The target is a RusA family crossover junction endodeoxyribonuclease from Oxalobacteraceae.

Target sequence: MITLTLPIPPTINHYYGQRPRGGQYIKPAGIAFRVAVAEIVAAAQVEPLLGRVSLFAAIHPADRRRQDIDNRAKSLQDALTAAGVWLDDEQIDELHLVRREVVRRGLVRIVITEMKEAA

Starting nanobody, numbered sequentially along the chain: QVQLVESGGGLVQAGGSLRLSCAASGFTFGIGAMAWYRQAPGKEREWVAAITSRTGATRYADSVKGRFTISRDNAKNTVYLQMNSLKPEDTAVYYCNVVTDLPSGYTRDYWGQGTQVTVSA

Backbone model:
């Protein structure tokens, strides 16, 4: 079981941009989030999970404005993949998203569980 | 009966190469991922490289990037670790790890007995 507190993920539209010729690029907010997640994962000495995983994410918004709960999920998953928490986000079989109370500047608390059979 | 057969370890001079193999047999469920770990004397076991069977995605520990290559023969359920530019710091027992998906949606992992790699200066 891995438990991390991360900065609030940007919405997917603030994470990725679209080139005029086609193709994606990562916006400054996305780059900043990827770097922050990578540093937190490295400090926690997390080795890649190889099996099926459950991702629980408690999203604490920065303010009371209305926001779709799922607009940050892809950014979160992509940053965790880039940080090497798993090999491929297809390993995620369960995704649990919950909205929690507002926190100054926002954050997300995640719990990642490998779906292993008990010994 | 599940079996993991590791081979290819040995003694090699610094700068040399070795190829480790781990053949997996006896699995009744699909293999989801295969990996190599290593443990040096007095140290904790550490992850080295992994490959997913579903997409072929690979990942490497920073200490081995550019020197080691993991690959898989899907027909044989065999994972390989090509180790180039070996250093004395790579000296360890190397363990094969196989992770299967169960019909329950859960996973189970299996470990080989390990193969010794010794890199002399």
């Amino acid at each position: 079981m891995i438990t991390l507190t991360l900065p609030i993920p940007p919405t997917i539209n603030h994470y990725y941009g679209q080139r005029p010729r086609g193709g994606q690029y990562i916006k400054p907010a996305g780059i900043a989030f990827r770097v922050a997640v990578a540093e937190i994962v490295a400090a926690a000495q997390v080795e890649p999970l190889l099996g099926r995983v459950s991702l629980f994410a408690a999203i604490h918004p920065a303010d009371r404005r209305r926001q779709d709960i799922d607009n940050r999920a892809k950014s979160l998953q992509d940053a965790l993949t880039a940080a090497g928490v798993w090999l491929d986000d297809e390993q995620i079989d369960e995704l649990h998203l919950v909205r929690r109370e507002v926190v100054r500047r926002g954050l997300v608390r995640i719990v990642i569980t490998e779906m292993k059979e008990a010994a | 009966q599940v079996q993991l057969v590791e081979s290819g370890g040995g003694l090699v001079q610094a700068g040399g190469s070795l190829r480790l193999s781990c053949a997996a047999s006896g699995f009744t469920f699909g293999i989801g991922a295969m990996a190599w770990y290593r443990q040096a004397p007095g140290k904790e076991r550490e992850w080295v490289a992994a490959i997913t069977s579903r997409t072929g995605a690979t990942r490497y520990a920073d200490s081995v990037k550019g020197r080691f290559t993991i690959s898989r023969d899907n027909a044989k359920n065999t994972v390989y670790l090509q180790m180039n530019s070996l250093k004395p710091e790579d000296t360890a027992v190397y363990y094969c790890n196989v992770v299967t998906d169960l019909p329950s949606g859960y996973t189970r992992d299996y470990w080989g007995q390990g193969t010794q790699v010794t890199v002399s200066a």

All structures and outcomes here are computed predictions, so real binding may differ.

The first step changes the binder's Asp109 to Gln. This aspartate sits in the CDR3 loop, where it forms a salt bridge with the target's Lys116. Relative to the reference (the best design so far, here the starting one), predicted binding deteriorates sharply. The variant cannot be placed on the target with any certainty. Losing the attraction to the lysine may contribute, though there is no reliable structure to show whether charge or shape is at fault. Asp109 stays.

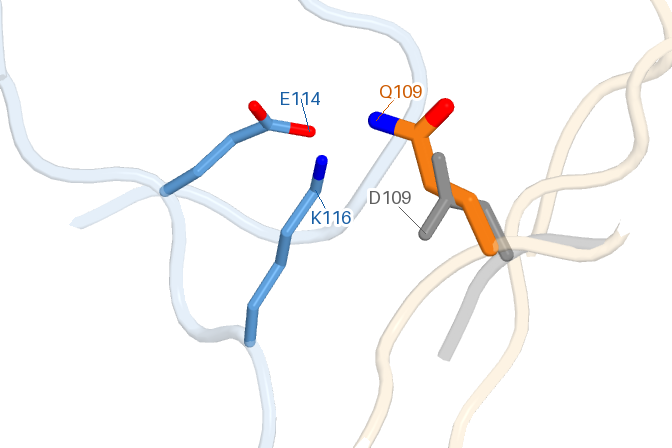
Asp109 to Gln overlaid on the reference pose, with the old side chain in gray, the new one in orange and the target's Glu114 and Lys116 in blue. Only one of the repeated predictions is pictured each time, with dashes for its possible hydrogen bonds; the text counts only contacts that most of the models share.

Step two changes Ala57 to Ser in the binder's CDR2, where the alanine only grazes the target's Leu87 and Asp88. Compared with the reference, this edit is predicted to enhance affinity. Ser57 makes a hydrogen bond to Asp88, and the binder's nearby Thr55 now rests against that same aspartate. The likely reason is that serine offers the carboxylate a hydroxyl while adding very little bulk. This design becomes the reference.

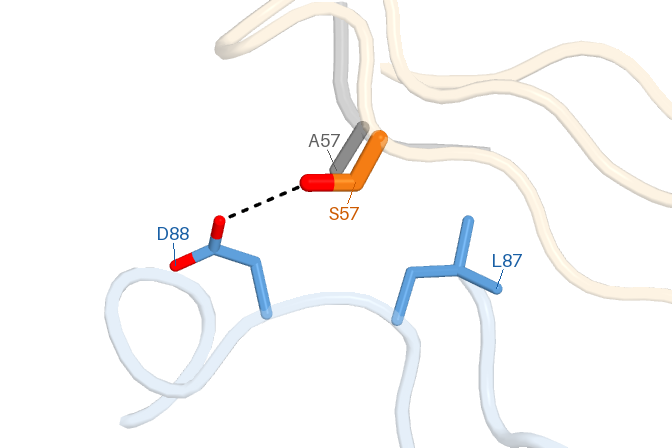
Ala57 to Ser, beside the target's Leu87 and Asp88.

Step three pairs Arg54 to His with Arg108 to Lys. The binder's Arg54, in CDR2, forms a salt bridge with the target's Glu90, hydrogen-bonds to the backbone of its Leu50 and lies against its like-charged Arg52. Arg108, in CDR3, pairs with the target's Glu117. Binding-wise, the variant is predicted to be impaired. His54 retains only a simple contact with Glu90, and Lys108 finds no lasting partner. The shorter side chains may not reach far enough to keep the salt bridges, but the cost cannot be assigned to either one. Both edits are dropped.

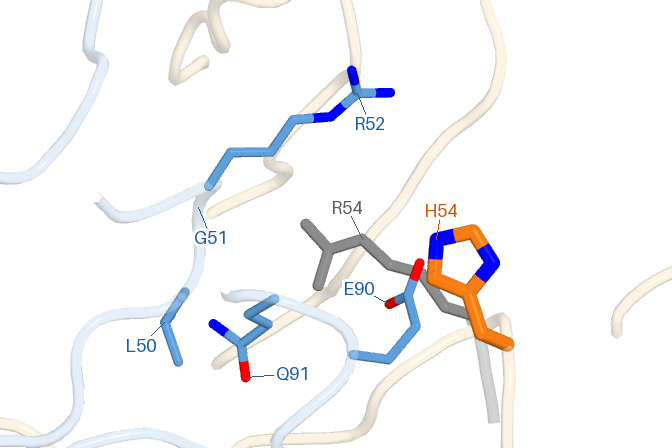
Arg54 to His, with the target's Leu50, Arg52 and Glu90.

Step four makes three binder edits: Ser57 to Asp, Asp101 to Asn and Thr107 to Phe. Ser57 bonds to the target's Asp88, while Asp101 in CDR3 brushes the target's Arg52. Thr107, also in CDR3, lies against the target's Gly51 and Arg52 and pairs its backbone with those of Met115 and Glu117. Of the two designs, the better predicted binder is the reference, by a wide margin. The nanobody shifts to a different pose, with Asp57 skimming the target's Leu50, Asn101 skimming its Ala42 and Phe107 holding nothing consistently. Repulsion between Asp57 and the target's Asp88 is one plausible cause, though the edits are not separated. None is kept.

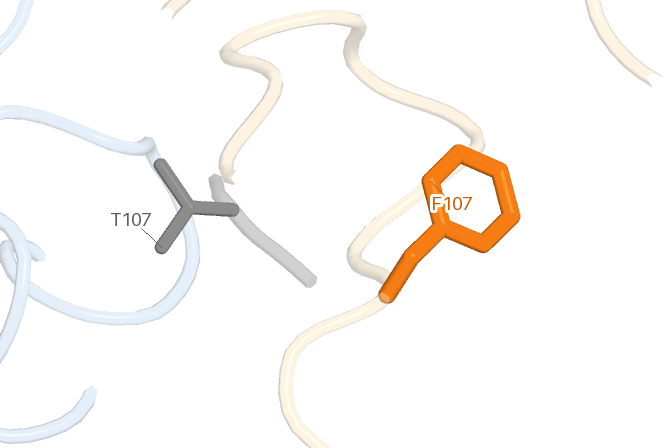
Thr107 to Phe, with the old binder overlaid on the new pose and no target residue near enough to draw.

Step five changes the binder's Tyr106 to Lys and Thr107 to Tyr. Tyr106 lies along the target's Met115, Lys116 and Glu117, the stretch that Thr107 holds through its backbone. When these edits enter the reference, predicted binding improves. Lys106 touches the same residues as before. Tyr107 preserves the backbone pairing and the contacts with the target's Gly51 and Arg52, and it also spreads across Glu114, Met115 and Lys116, making a hydrogen bond to Glu114. That broader fit probably helps, although Lys106 may share the credit. Elsewhere, the binder's Arg54 loses its salt bridge to the target's Glu90. Both edits carry forward.

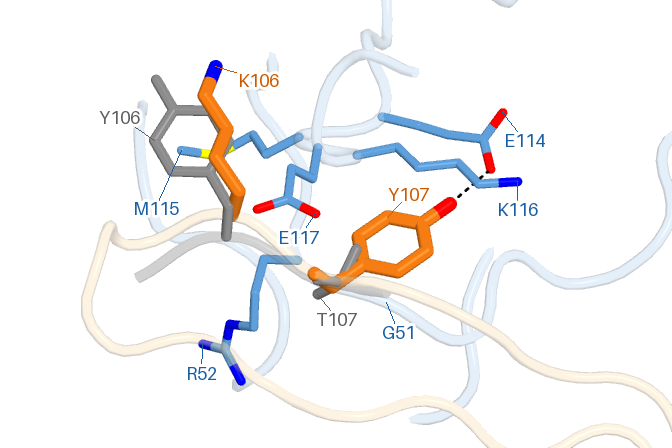
Thr107 to Tyr and Tyr106 to Lys, with the target's Gly51, Arg52 and Glu114 through Glu117.

Step six combines Thr55 to His, Tyr107 to Gln and Asp109 to Trp. In the reference, these binder residues make polar contacts with the target's Asp88, Glu114 and Lys116, respectively. Relative to that design, computed binding deteriorates severely. No dependable arrangement of the complex emerges. Adding bulky rings at two polar sites while removing the tyrosine may disturb too much at once, and the reference stands.

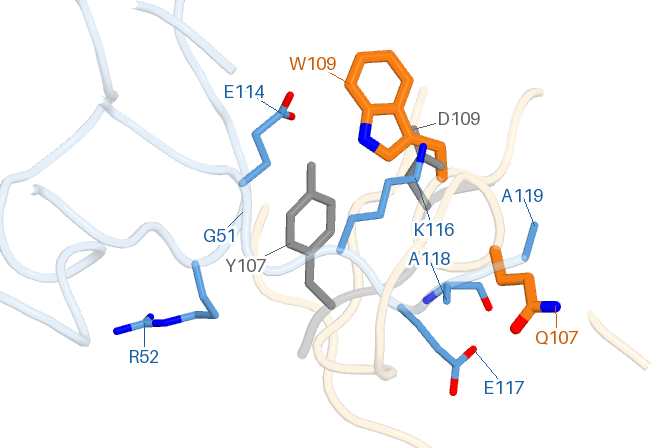
Tyr107 to Gln and Asp109 to Trp overlaid on the reference pose, near the target's Arg52, Glu114, Lys116 and Glu117.

Step seven changes only the binder's Tyr107 to Leu. The tyrosine spans two target segments, Gly51 to Arg52 and Glu114 to Glu117. Compared with the reference, the edit is predicted to reduce affinity greatly. The nanobody's position on the target becomes uncertain. Because this edit comes alone, it shows that position 107 is sensitive in its own right. Leucine lacks both the flat ring of tyrosine and the hydroxyl that tyrosine and threonine share, which suggests that hydrophobic bulk is not enough here. Tyr107 stays.

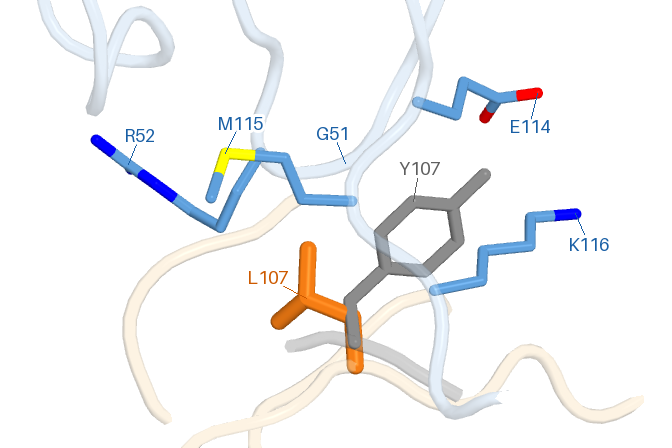
Tyr107 to Leu, among the target's Gly51, Arg52, Glu114, Met115 and Lys116.

Step eight tries Tyr107 to Glu with Arg108 to Lys, replacing the binder residues that bond to the side chains of the target's Glu114 and Glu117. In terms of binding, the variant is expected to be heavily impaired. Glu107 gains a salt bridge to the target's Arg52 and a hydrogen bond to its backbone, but it lets go of Glu114 and Met115, and Lys108 hardly reaches Glu117. Other CDR3 contacts slip as well. New links from the binder's Arg54 to the target's Glu90 and from its Ser104 to the target's Asp93 apparently cannot make up for the disrupted loop. Neither edit is kept.

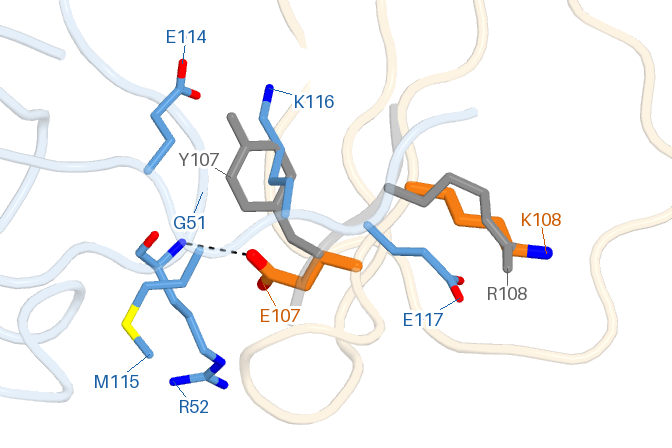
Tyr107 to Glu and Arg108 to Lys, with the target's Arg52 and Glu114 through Glu117.

Step nine brings Arg54 to Lys, Ser57 to Gly and Tyr107 to Val into the binder. Arg54 touches the target's Glu90 and Leu50 backbone, Ser57 bonds to its Asp88, and Tyr107 covers the patch around its Glu114. Between reference and variant, the better predicted binder is by far the reference. The variant has no trustworthy placement. Glycine and valine each remove a hydroxyl that had an acidic partner, a reasonable explanation that this combination cannot confirm. All three edits are discarded.

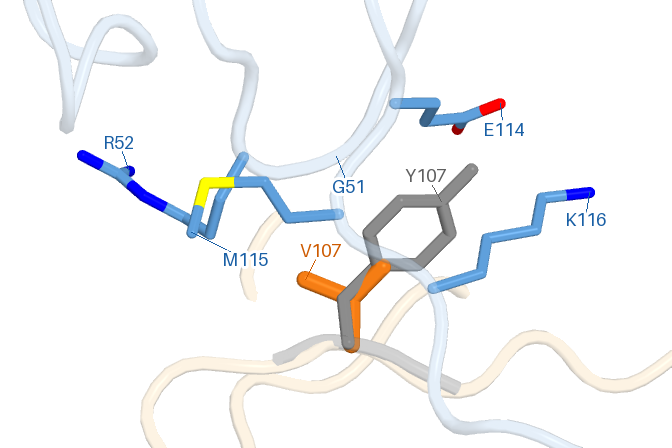
Tyr107 to Val, near the target's Gly51, Arg52, Glu114, Met115 and Lys116.

Step ten changes Lys106 to Val and Tyr107 to Trp, the binder residues lying along the target's Glu114 to Glu117 stretch. When the pair is introduced, modelled binding declines steeply. The resulting complex is too uncertain for its contacts to be read. Tryptophan may be too large for the space tyrosine fills, and it lacks the hydroxyl, though valine could also be responsible. The reference is retained.

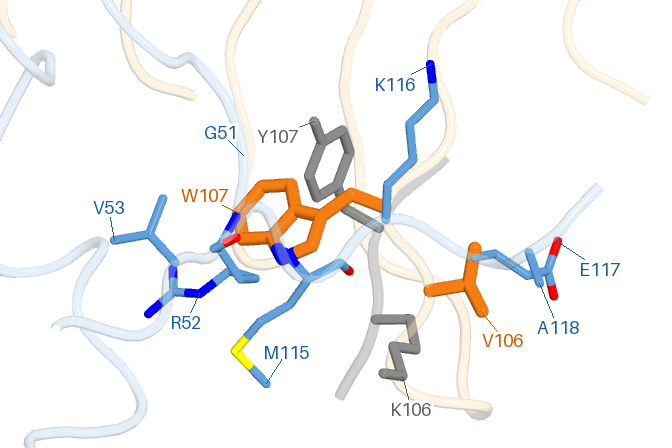
Tyr107 to Trp and Lys106 to Val overlaid on the reference pose, with the target's Gly51 through Val53 and Met115 through Ala118.

Step eleven couples Arg54 to Ile with Leu102 to Asn. The binder's Arg54 still meets the target's Glu90 and Leu50 backbone, while Leu102 in CDR3 leans on the target's Glu117. Against the reference, predicted binding deteriorates markedly. Ile54 is left with a glancing touch on Glu90, and Asn102 trades Glu117 for a faint contact with the target's Arg52. The binder's Asp101 comes away from that arginine, although Arg108 settles more closely on Glu117. Looser packing in either loop could explain the drop, and neither edit survives.

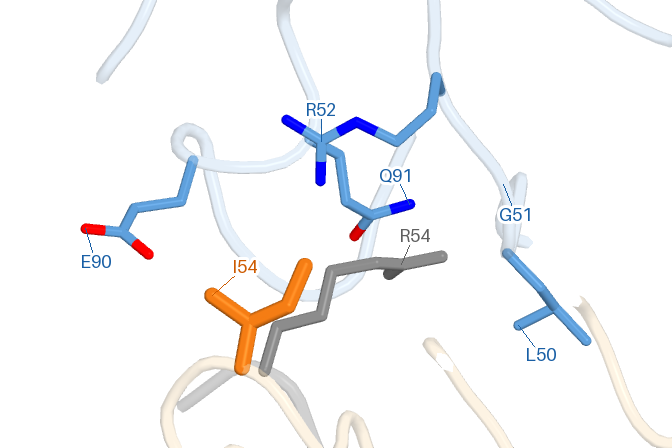
Arg54 to Ile, with the target's Leu50, Arg52, Glu90 and Gln91.

Step twelve changes the binder's Thr55 to Asn. The threonine sits against the target's Asp88 and hydrogen-bonds to it. Compared with the reference, the edit is predicted to roughly preserve affinity. Asn55 supplies its own hydrogen bond to Asp88, while the one from the binder's Ser57 disappears. Position 55 seems to accept another compact donor, but with no clear gain, Thr55 stays.

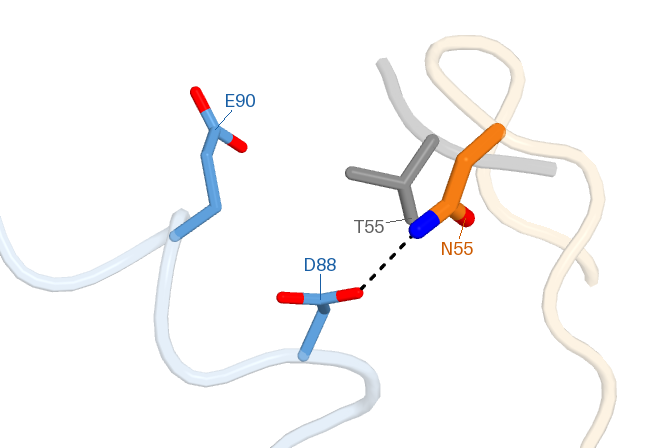
Thr55 to Asn, beside the target's Asp88 and Glu90.

Step thirteen makes two CDR3 edits, Asn97 to Tyr and Asp109 to Ser. Asn97 scarcely reaches the target's Leu50, and Asp109 has its salt bridge to the target's Lys116. Binding-wise, the variant is predicted to be about unchanged. Tyr97 now rests on Leu50, Ser109 hydrogen-bonds to Lys116, and some extra packing appears elsewhere. A negative charge at 109 is therefore not always required, despite the glutamine result. Serine may fit where glutamine does not, or Tyr97 may offset a loss. The edits are not carried forward.

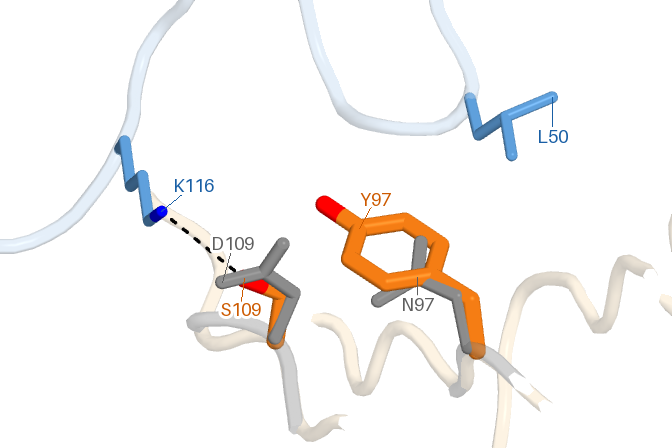
Asp109 to Ser and Asn97 to Tyr, with the target's Lys116 and Leu50.

Step fourteen changes the binder's Thr52 to Asn, Thr55 to Ser and Lys106 to Leu. Thr52, in CDR2, contacts the target's Leu87, Thr55 bonds to its Asp88, and Lys106 runs along its Met115 to Glu117. When these edits are introduced, predicted binding improves. Asn52 keeps Leu87 and adds a hydrogen bond to the target's Glu90. Ser55 maintains the hold on Asp88, and the binder's Ser57 nestles against it too. Leu106 retains Met115 and Glu117 but leaves Lys116, while the binder's Arg59 loses a hydrogen bond to the target's Thr81 backbone. The new bond to Glu90 and the removal of a positive charge beside Lys116 could each help. All three edits join the reference.

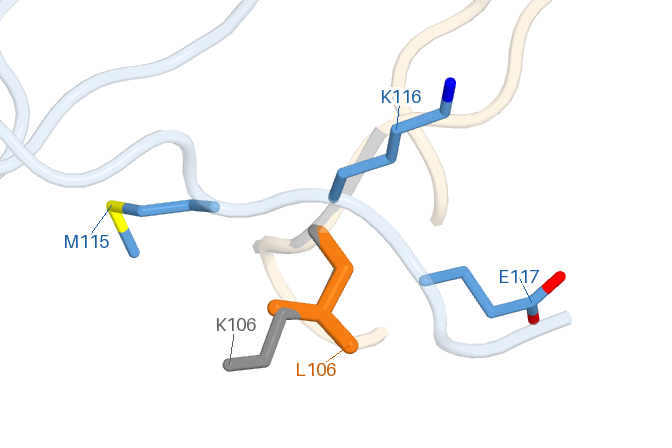
Lys106 to Leu, alongside the target's Met115, Lys116 and Glu117.

Step fifteen returns to Arg54 to Ile, this time alone. The binder's arginine now touches the target's Glu90 and remains near the positive charge of its Arg52. Relative to the reference, computed binding is essentially unchanged. Ile54 also contacts Glu90, so the charge seems dispensable here. This hints that Leu102 to Asn was the costly edit in step eleven, although the surroundings have changed and Arg54 no longer has a bond to the target's Leu50 to lose. Arg54 stays.

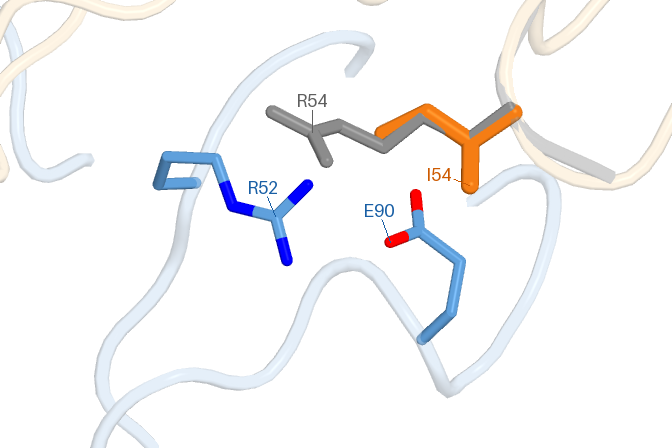
Arg54 to Ile, near the target's Arg52 and Glu90.

Step sixteen combines Ala35 to His with Ser57 to Arg. The binder's Ala35, in CDR1, lightly touches the target's Leu50, and Ser57 sits hydrogen-bonded against the target's Asp88. Compared with the reference, the pair is predicted to reduce affinity substantially. His35 presses on Leu50, while Arg57 lies against Asp88 and bonds to the target's Leu87 backbone. However, the binder's framework residue Trp47 loses its backbone hydrogen bond to the target's Glu47, and Asn52 loses its packing against the target's Glu90. The larger side chains may nudge these other contacts out of place. Neither edit is kept.

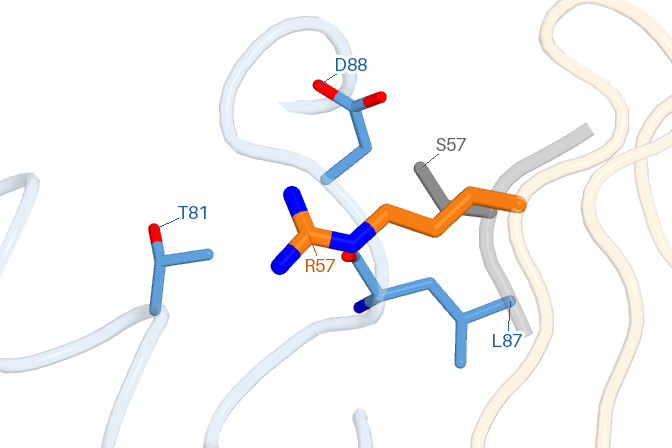
Ser57 to Arg, with the target's Thr81, Leu87 and Asp88.

The best design overall comes from step fourteen. It carries Thr52 to Asn, Thr55 to Ser, Ala57 to Ser, Tyr106 to Leu and Thr107 to Tyr. Its interface is modelled with confidence, and it is predicted to bind far better than the starting nanobody.

Final sequence: QVQLVESGGGLVQAGGSLRLSCAASGFTFGIGAMAWYRQAPGKEREWVAAINSRSGSTRYADSVKGRFTISRDNAKNTVYLQMNSLKPEDTAVYYCNVVTDLPSGLYRDYWGQGTQVTVSA

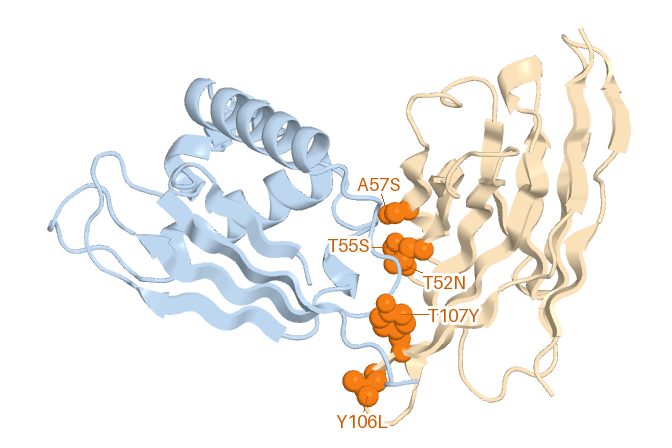
The whole final complex, with the target in pale blue, the binder in pale orange and the side chains that differ from the start as orange spheres.

For this target, the predictions favor a CDR3 that pairs backbone to backbone with the target's Met115 and Glu117. Tyrosine is the preferred residue at binder position 107, where it covers the target's Gly51 and Arg52 and bonds to Glu114. Position 106 is more permissive, accepting tyrosine, lysine or leucine. Leu102 and Arg108 are worth keeping against the target's Glu117, although neither is tested alone, and position 109 fares best with a short polar partner for the target's Lys116.

In CDR2, the predictions favor compact hydrogen-bond donors facing the target's acidic loop: asparagine at 52 for Glu90, and serines at 55 and 57 for Asp88. Position 54 can be arginine or isoleucine in the final setting. Nonpolar contacts complete the interface, with the binder's Ala33 and Val99 on the target's Leu50, Ala50 on its Leu87, and Trp47 on its Glu47 and Pro48.

The clearest things to avoid are leucine at 107 and glutamine at 109, each predicted to be very damaging alone. Combined edits also caution against other replacements for Tyr107, and against aspartate, glycine or arginine at 57. A new salt bridge or extra packing is not favored when it comes at the expense of the backbone hydrogen bonds that appear to keep the two proteins aligned.